# A helical minibinder against 5-formyltetrahydrofolate cyclo-ligase

A phenylalanine sits among acidic residues at this site on the 5-formyltetrahydrofolate cyclo-ligase of Candidatus Micrarchaeota. Beside it run a loop with mixed hydrophobic and charged side chains and a helix bearing arginines. Every structure and every effect on binding described here is computed rather than measured.

Target sequence: MVAEAKERLRRNVLAIRDSLSPEEAAEASAAIGQSLFTEEHFKNAKTVAFYLAKGNEVDTKGMIERAMREGKGVLVPITNEEITMCGLSSLSDLVPGKFGVPEPKTRKQGKHPPEVVIAPGVVFGLCMHRIGYGKSYYDRYFKKNTNAFKIGICFDFQVMEELPRHEHDVAMDLIITDKRLIKQGGHSIER

Starting binder, 63 residues: EEEEDEEEEEEEEEERELFYIFRYYLAQLINALYKTFPDEPDLVDKFIKGLIKLMKAFRKAVK

Predicted structure:
């Protein structure tokens, strides 16, 4: 069954990711950040949304701080039943939130929708789809917010050639790993 | 003494990088195993758990 195949792949890739040392994760996260800040859609965006890393996810704190220093409007999610993108002026404005994920103190929805959204995931495919943590929060967000440029970030070992896929999943516009940029959407894969 | 410390640090970084790349190939093997043995997912699960444990143990052994 597709759901069982997704769960098995999710579980195994998470176990591999759990084996990362803090040094390995930090080095790879920095490399992803370097690539992100030179990518044209992100570079030119005035308002961007970042997830806040939990566990051994690609760390976004340094990316968020740099985006703020460069004058970008930064949004971060507050997740209840759905995602609300809230403005963040400093990492010091974060307070403990539900499920161990920090949230902005003010909880104010951002004034402008994000031009670029940095999405997390457990497994990404060359098909540009992802397997998330099982709650479909970002798929539902993207279905309601269709104009955002969608960048998935992950460690390179989280990328698979093939995925078990659900027809209603929303594809990323770009995937950035610590080793490469992956682009599809009916065009040839670029160098 | 300082030269020895720098050389050891470079070797440790190279080993980390190579072991990090190994994770990519392990993930591809895992996916392939499910495709190769579609009727034995529980057996494949057990084998994969063993592979991941061996990877972690080997990483600790080589520092």

The binder's first helix lies across target Phe157 and the loop from Val159 to Glu162. Its second helix follows the target helix from Arg8 to Ser19. Each round modifies the current lead, initially the starting binder, and is compared with it.

## Along the target's arginine-bearing helix

Round 1 changes Asp42 to Asn in the second helix, and predicted binding is about the same. The aspartate has no consistent partner, and the asparagine only grazes target Arg8, so there seems little to gain or lose. Asp42 stays.

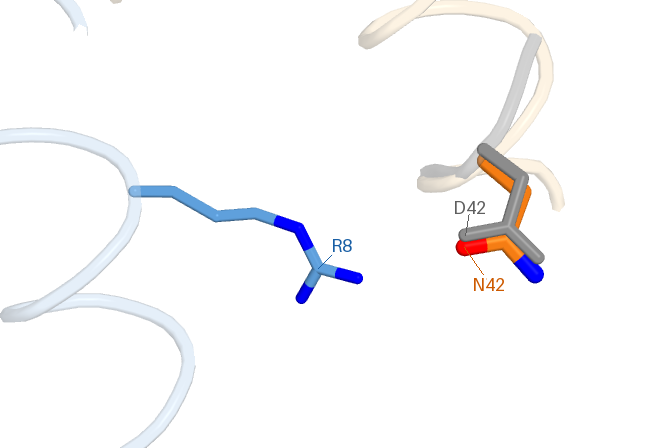
Asp42 to Asn beside target Arg8, with the old side chain gray, the new one orange and the target's residues blue, as in the other close-ups. The close-ups each come from a single predicted structure, whose polar contacts are dashed; some don't hold up in repeat predictions, and the text doesn't count them.

In round 2, Lys56 to His, farther along that helix, leaves the modelled interface about as good as before. Both side chains rest against target Ser19, although binder Ile52 loses touch with target Ile16. The lysine's charge appears dispensable, but the swap offers no advantage and is dropped.

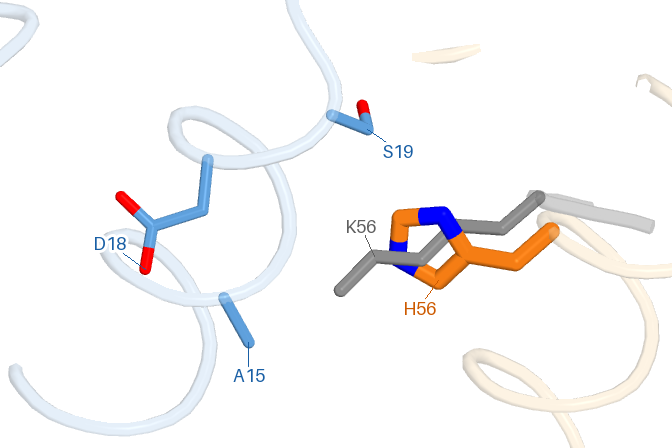
Lys56 to His near target Ala15, Asp18 and Ser19.

Round 3 pairs Leu26 to Asn with Asn31 to Thr, both in the first helix, and the variant is predicted to bind more weakly. In the current lead, Leu26 covers target Ile16, while Asn31 lies against target Leu9 and Met160 and hydrogen-bonds to the Glu162 backbone. The variant cannot be placed reliably on the target. Losing either the hydrophobic cover or the hydrogen bond could be responsible.

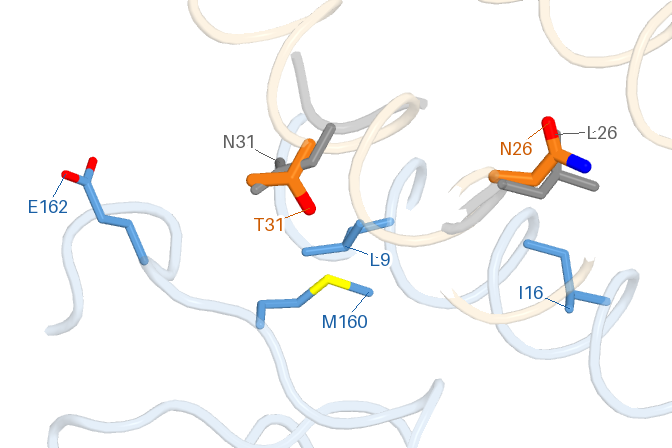
Asn31 to Thr and Leu26 to Asn, with target Leu9, Ile16, Met160 and Glu162.

With Asp45 to Trp in round 4, the modelled interface deteriorates. From the second helix, the aspartate forms salt bridges with target Arg8 and Arg11. The tryptophan instead lies against target Arg11, Asn12 and Ala15, and binder Ala27 gains contact with target Phe157. The added packing apparently cannot repay the lost charge pairing.

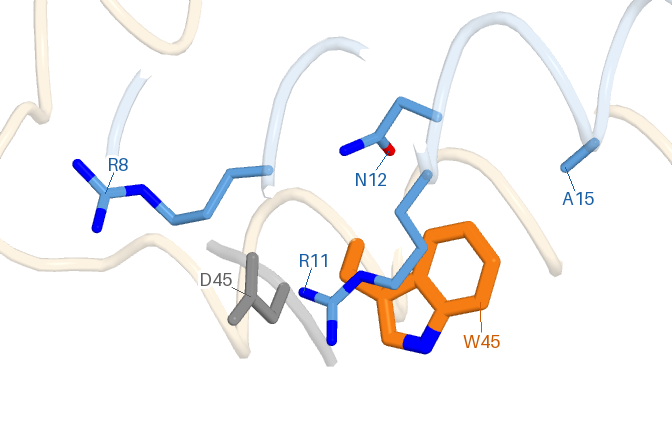
Asp45 to Trp among target Arg8, Arg11, Asn12 and Ala15.

## The phenylalanine patch and the ends of the site

Round 5 changes Tyr24 to Phe in the first helix, with no appreciable effect on predicted binding. The ring still meets target Phe157 and now also touches Asp156, while binder Asp42 pairs with target Arg8. The hydroxyl seems unnecessary in this background. The current lead keeps its tyrosine.

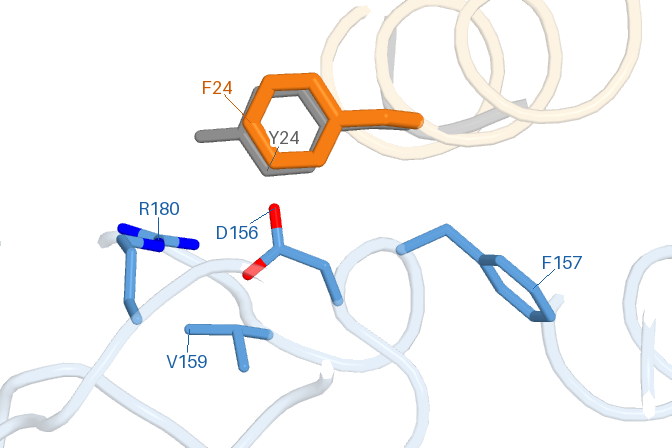
Tyr24 to Phe near target Asp156, Phe157, Val159 and Arg180.

In round 6, Pro41 to Leu, near the start of the second helix, gives a binder predicted to bind more tightly. Proline touches only target Arg8. Leucine reaches Glu4 as well, and its backbone hydrogen-bonds to Arg8, which also gains a salt bridge from binder Asp42. A longer hydrophobic side chain plausibly fits the carbon-rich stems of these charged residues better. This variant becomes the current lead.

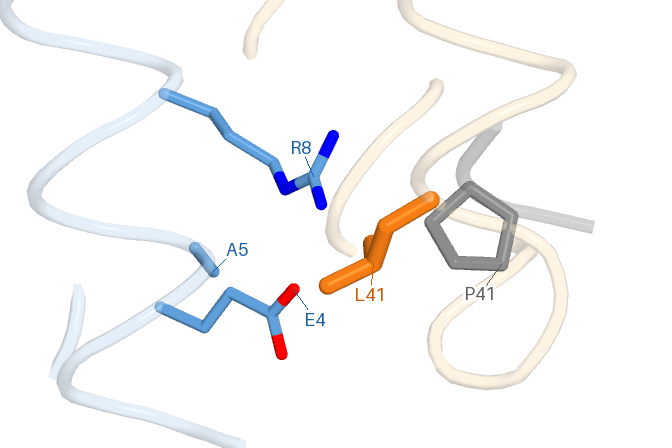
Pro41 to Leu against target Glu4, Ala5 and Arg8.

Round 7 combines Tyr20 to Phe and Tyr34 to Asn, far apart on the first helix, and the modelled interface deteriorates. Phe20 keeps contact with target Leu20 and Phe157 but lacks the hydroxyl that bonded to Asp178. Asn34 hydrogen-bonds to target Arg8, giving up the tyrosine's bond to Asn12 and its contact with Leu9. Nearby, the salt bridge from binder Asp42 disappears. Either tyrosine may account for the decline.

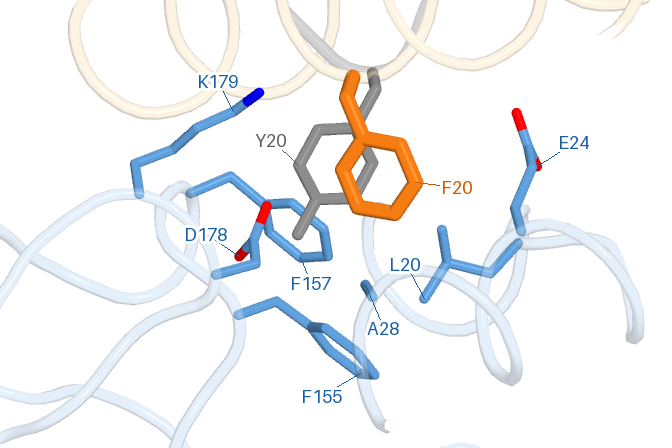
Tyr20 to Phe with target Leu20, Glu24, Ala28, Phe155, Phe157, Asp178 and Lys179.

## The acidic loop

Round 8 shortens Gln28 to Asn in the first helix, and predicted binding holds roughly steady. The shorter amide still touches target Met160 and hydrogen-bonds to the Val159 backbone, adding a bond to the Glu161 backbone. Binder Tyr24 also bonds to target Glu161, but binder Asp45 loses its bridge to target Arg11. Either amide seems to suit this loop, and Gln28 is retained.

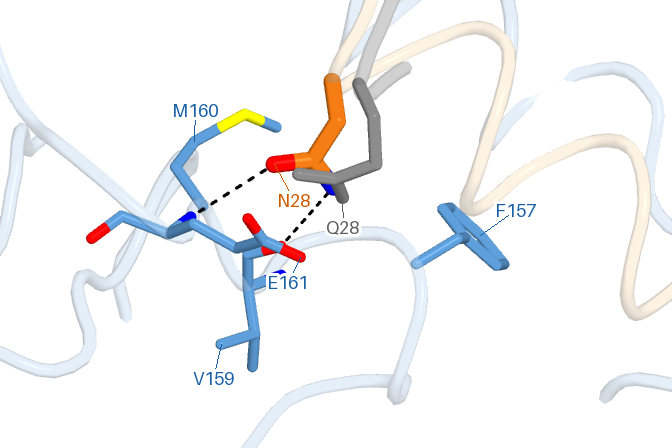
Gln28 to Asn beside target Phe157, Val159, Met160 and Glu161.

When round 9 changes Lys35 to Thr, late in the first helix, the modelled interface improves. A salt bridge to target Glu162 is lost, and the threonine merely brushes target Met1 and Pro164. However, binder Tyr24 and Gln28 gain hydrogen bonds to target Glu161, and binder Leu41 reaches target Ala5. The smaller residue may let the helix settle better, though similar bonds brought no gain in round 8. Thr35 joins Leu41 in the current lead.

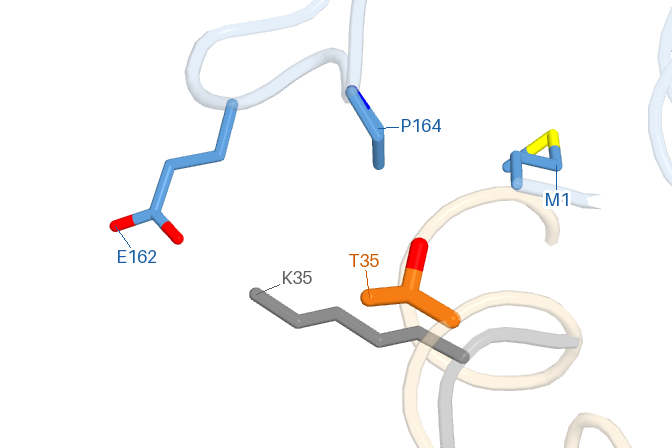
Lys35 to Thr near target Met1, Glu162 and Pro164.

## Around target Ser19 and Asp178

Round 10 changes Arg16 to Lys and Tyr20 to Leu in the first helix, and the result is predicted to bind more weakly. Arg16 only skims target Glu23, Glu24 and Glu27, and lysine finds no lasting partner. Tyr20 lies against target Leu20, Phe157, Asp178 and Lys179, hydrogen-bonding to Asp178 and the Asp156 backbone, whereas leucine just grazes Lys179. The tyrosine is the likelier cause, although neither change is tested alone.

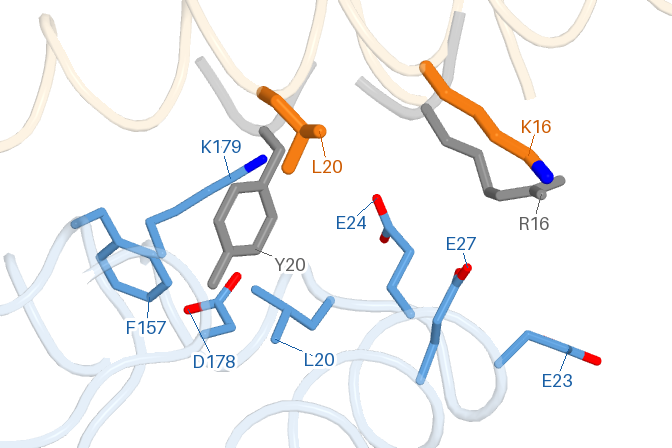
Tyr20 to Leu and Arg16 to Lys, with target Leu20, Glu23, Glu24, Glu27, Phe157, Asp178 and Lys179.

The modelled interface deteriorates in round 11, which joins Arg23 to Gln with Tyr24 to Phe. Arg23 stretches over target Ile16, Leu20 and Phe157, bonds to the side chain and backbone of Ser19, and forms a salt bridge with Glu24. Glutamine keeps only the Ile16 contact and one bond to Ser19. Round 5 points toward the arginine as the cause, but Phe24 now also forfeits a bond to target Glu161 that the tyrosine lacked then.

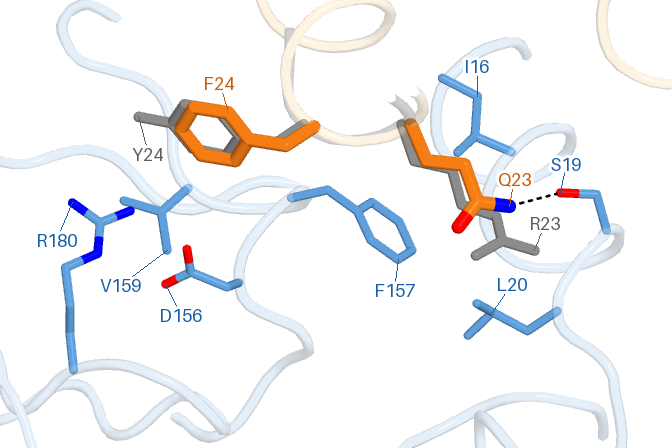
Arg23 to Gln and Tyr24 to Phe, with target Ile16, Ser19, Leu20, Asp156, Phe157, Val159 and Arg180.

Round 12 tries Met55 to Val in the second helix, and predicted binding is essentially level. Methionine contacts target Ile16 and Ser19, while valine hardly reaches Ser19. Binder Ile52 picks up contact with target Ile16, which may compensate. Met55 stays.

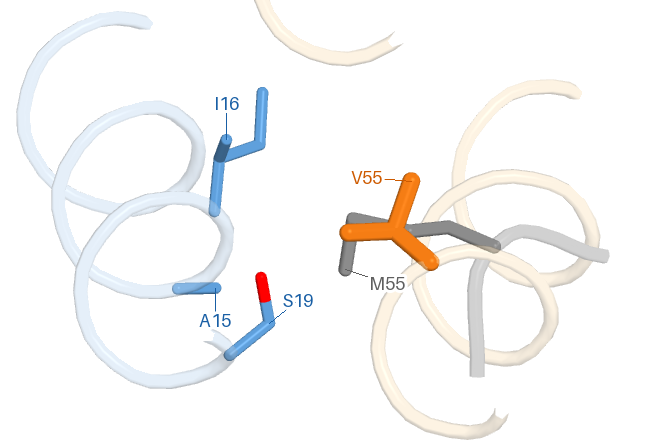
Met55 to Val near target Ala15, Ile16 and Ser19.

## The middle of the interface

In round 13, Asn31 to Ser together with Met55 to His is predicted to bind much more weakly. Serine still touches target Leu9 and Met160 but makes no bond to the Glu162 backbone. Histidine has no persistent contact, and binder Tyr24 loses its bond to target Glu161. Since valine was tolerated at position 55, the missing Asn31 bond is a reasonable suspect, though histidine may carry its own cost.

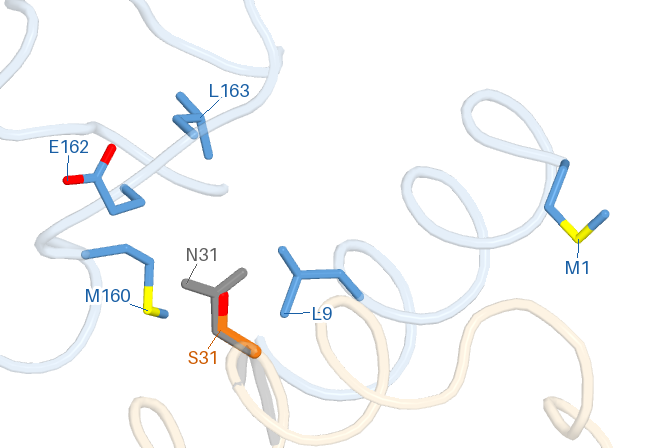
Asn31 to Ser among target Met1, Leu9, Met160, Glu162 and Leu163.

Round 14 makes Tyr24 to Asp and Asp45 to Met, and the modelled interface deteriorates sharply. No dependable binding arrangement emerges, so the new contacts are unknown. The changes remove the ring that meets target Phe157 and the charge that pairs with target Arg8. An aspartate at position 24 might also be repelled by target Asp156 and Glu161.

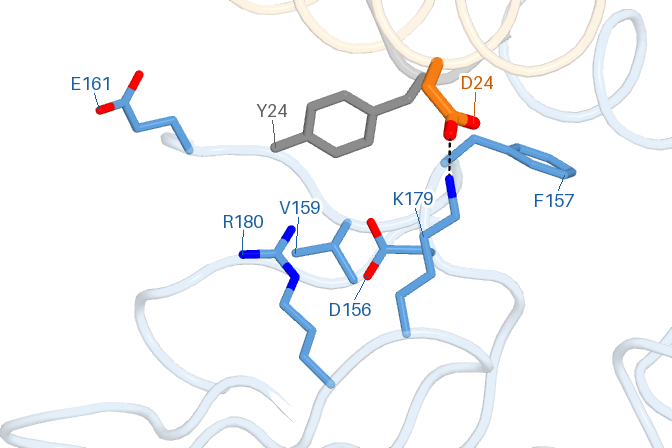
Tyr24 to Asp with target Asp156, Phe157, Val159, Glu161, Lys179 and Arg180.

Round 15 changes Phe19 to Tyr and Asn31 to Asp in the first helix, and predicted binding is far weaker. Either ring at position 19 makes only glancing contact with target Ser19 and Glu24. Asp31 keeps the contacts with target Leu9 and Met160 but loses the Glu162 backbone bond, and binder Tyr24 and Gln28 both release target Glu161. The likely explanation is that a carboxylate cannot donate a hydrogen bond and brings negative charge to an acidic loop, though the two changes are not separated.

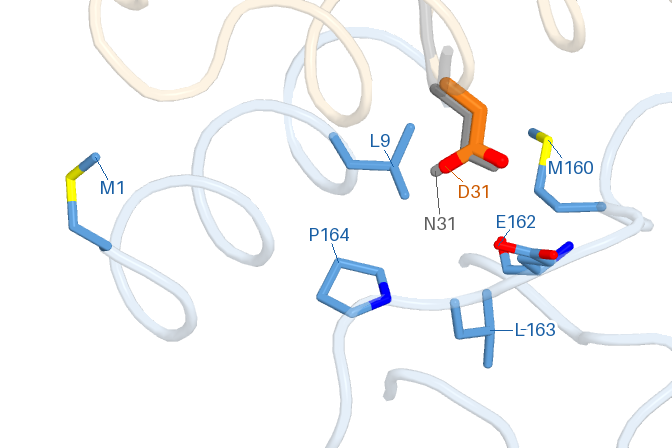
Asn31 to Asp among target Met1, Leu9, Met160, Glu162, Leu163 and Pro164.

With Gln28 to Glu alone in round 16, the modelled interface deteriorates greatly. Glutamine bonds to the backbone of target Val159 and Glu161 and touches Met160. Glutamate loses all of this and sits near the like charge of Glu161, which binder Tyr24 also lets go. Because asparagine was tolerated, a neutral hydrogen-bond donor appears to matter more than length.

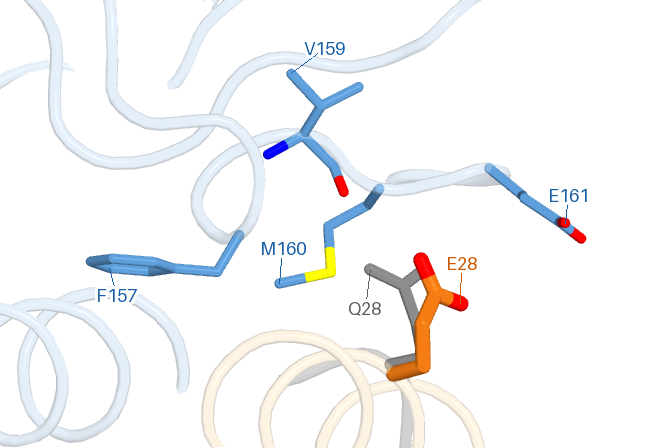
Gln28 to Glu beside target Phe157, Val159, Met160 and Glu161.

Round 17 combines Asp39 to Asn, in the binder's connecting loop, with Ile48 to Val in the second helix, and the pair is predicted to bind more tightly. Neither residue at position 39 holds a contact, and valine touches target Asn12 as isoleucine did. Binder Tyr34 actually loses contact with target Leu9, and binder Leu41 loses its backbone bond to target Arg8. The contacts do not explain the gain, and neither change can be credited alone. Both enter the current lead.

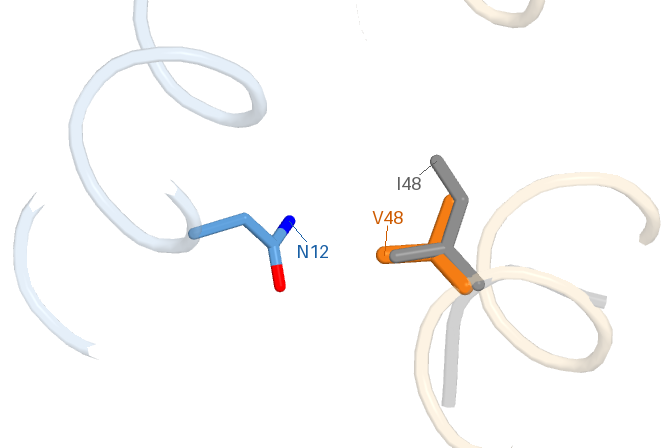
Ile48 to Val against target Asn12.

Round 18 changes Ala27 to Ile in the first helix, and the binder is predicted to bind more weakly. Alanine touches only target Met160, while isoleucine also reaches Val13, Ile16 and Phe157. Yet binder Gln28 loses its Met160 contact and Glu161 backbone bond, and binder Ile30 leaves target Asn12. Despite new contacts elsewhere, including a salt bridge from binder Glu17 to target Lys179, the added bulk seems to displace useful neighbours.

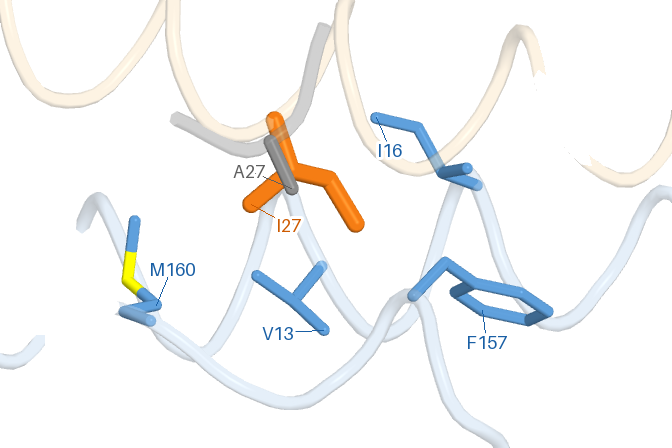
Ala27 to Ile among target Val13, Ile16, Phe157 and Met160.

## What this target wants

The best design is the lead from round 17, carrying Lys35 to Thr, Asp39 to Asn, Pro41 to Leu and Ile48 to Val. It is predicted to bind much more tightly than the starting binder, and its interface is modelled with confidence.

Final sequence: EEEEDEEEEEEEEEERELFYIFRYYLAQLINALYTTFPNELDLVDKFVKGLIKLMKAFRKAVK

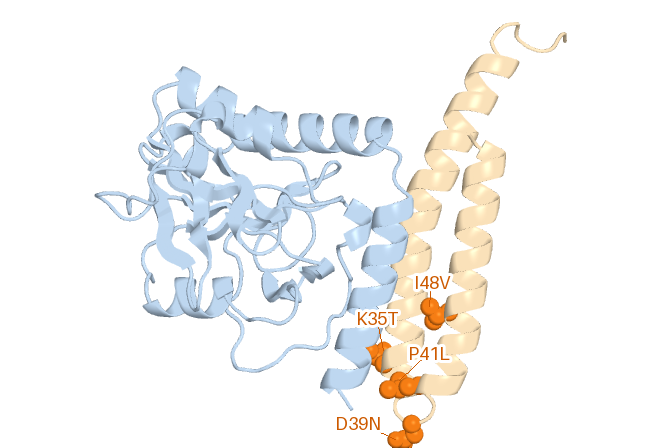
The whole final complex, with the target pale blue, the binder pale orange and the side chains that differ from the start as orange spheres.

Along the target's acidic loop, the predictions favor neutral amides: Gln or Asn at binder position 28 and Asn at 31, both bonding to the backbone. They favor a small Ala27 against target Met160, and Thr over Lys at position 35.

Around target Phe157, they favor an aromatic ring at binder position 24, Tyr20 bonding to target Asp178, and Arg23 reaching target Ser19 and Glu24. Along the target's arginine-bearing helix, they favor a hydrophobic Leu41 and an acidic Asp45, with Leu26 and Tyr34 left in place. Support for the residues at 20, 23, 26, 31 and 34 comes only from paired changes, as does that for Asn39 and Val48. Positions 42, 55 and 56 each tolerate a substitute.

The predictions disfavor negative charge facing the acidic loop, extra bulk at position 27, and giving up the Asp45 charge for hydrophobic packing. Here, a side chain that touches more of the target does not necessarily improve the modelled interface.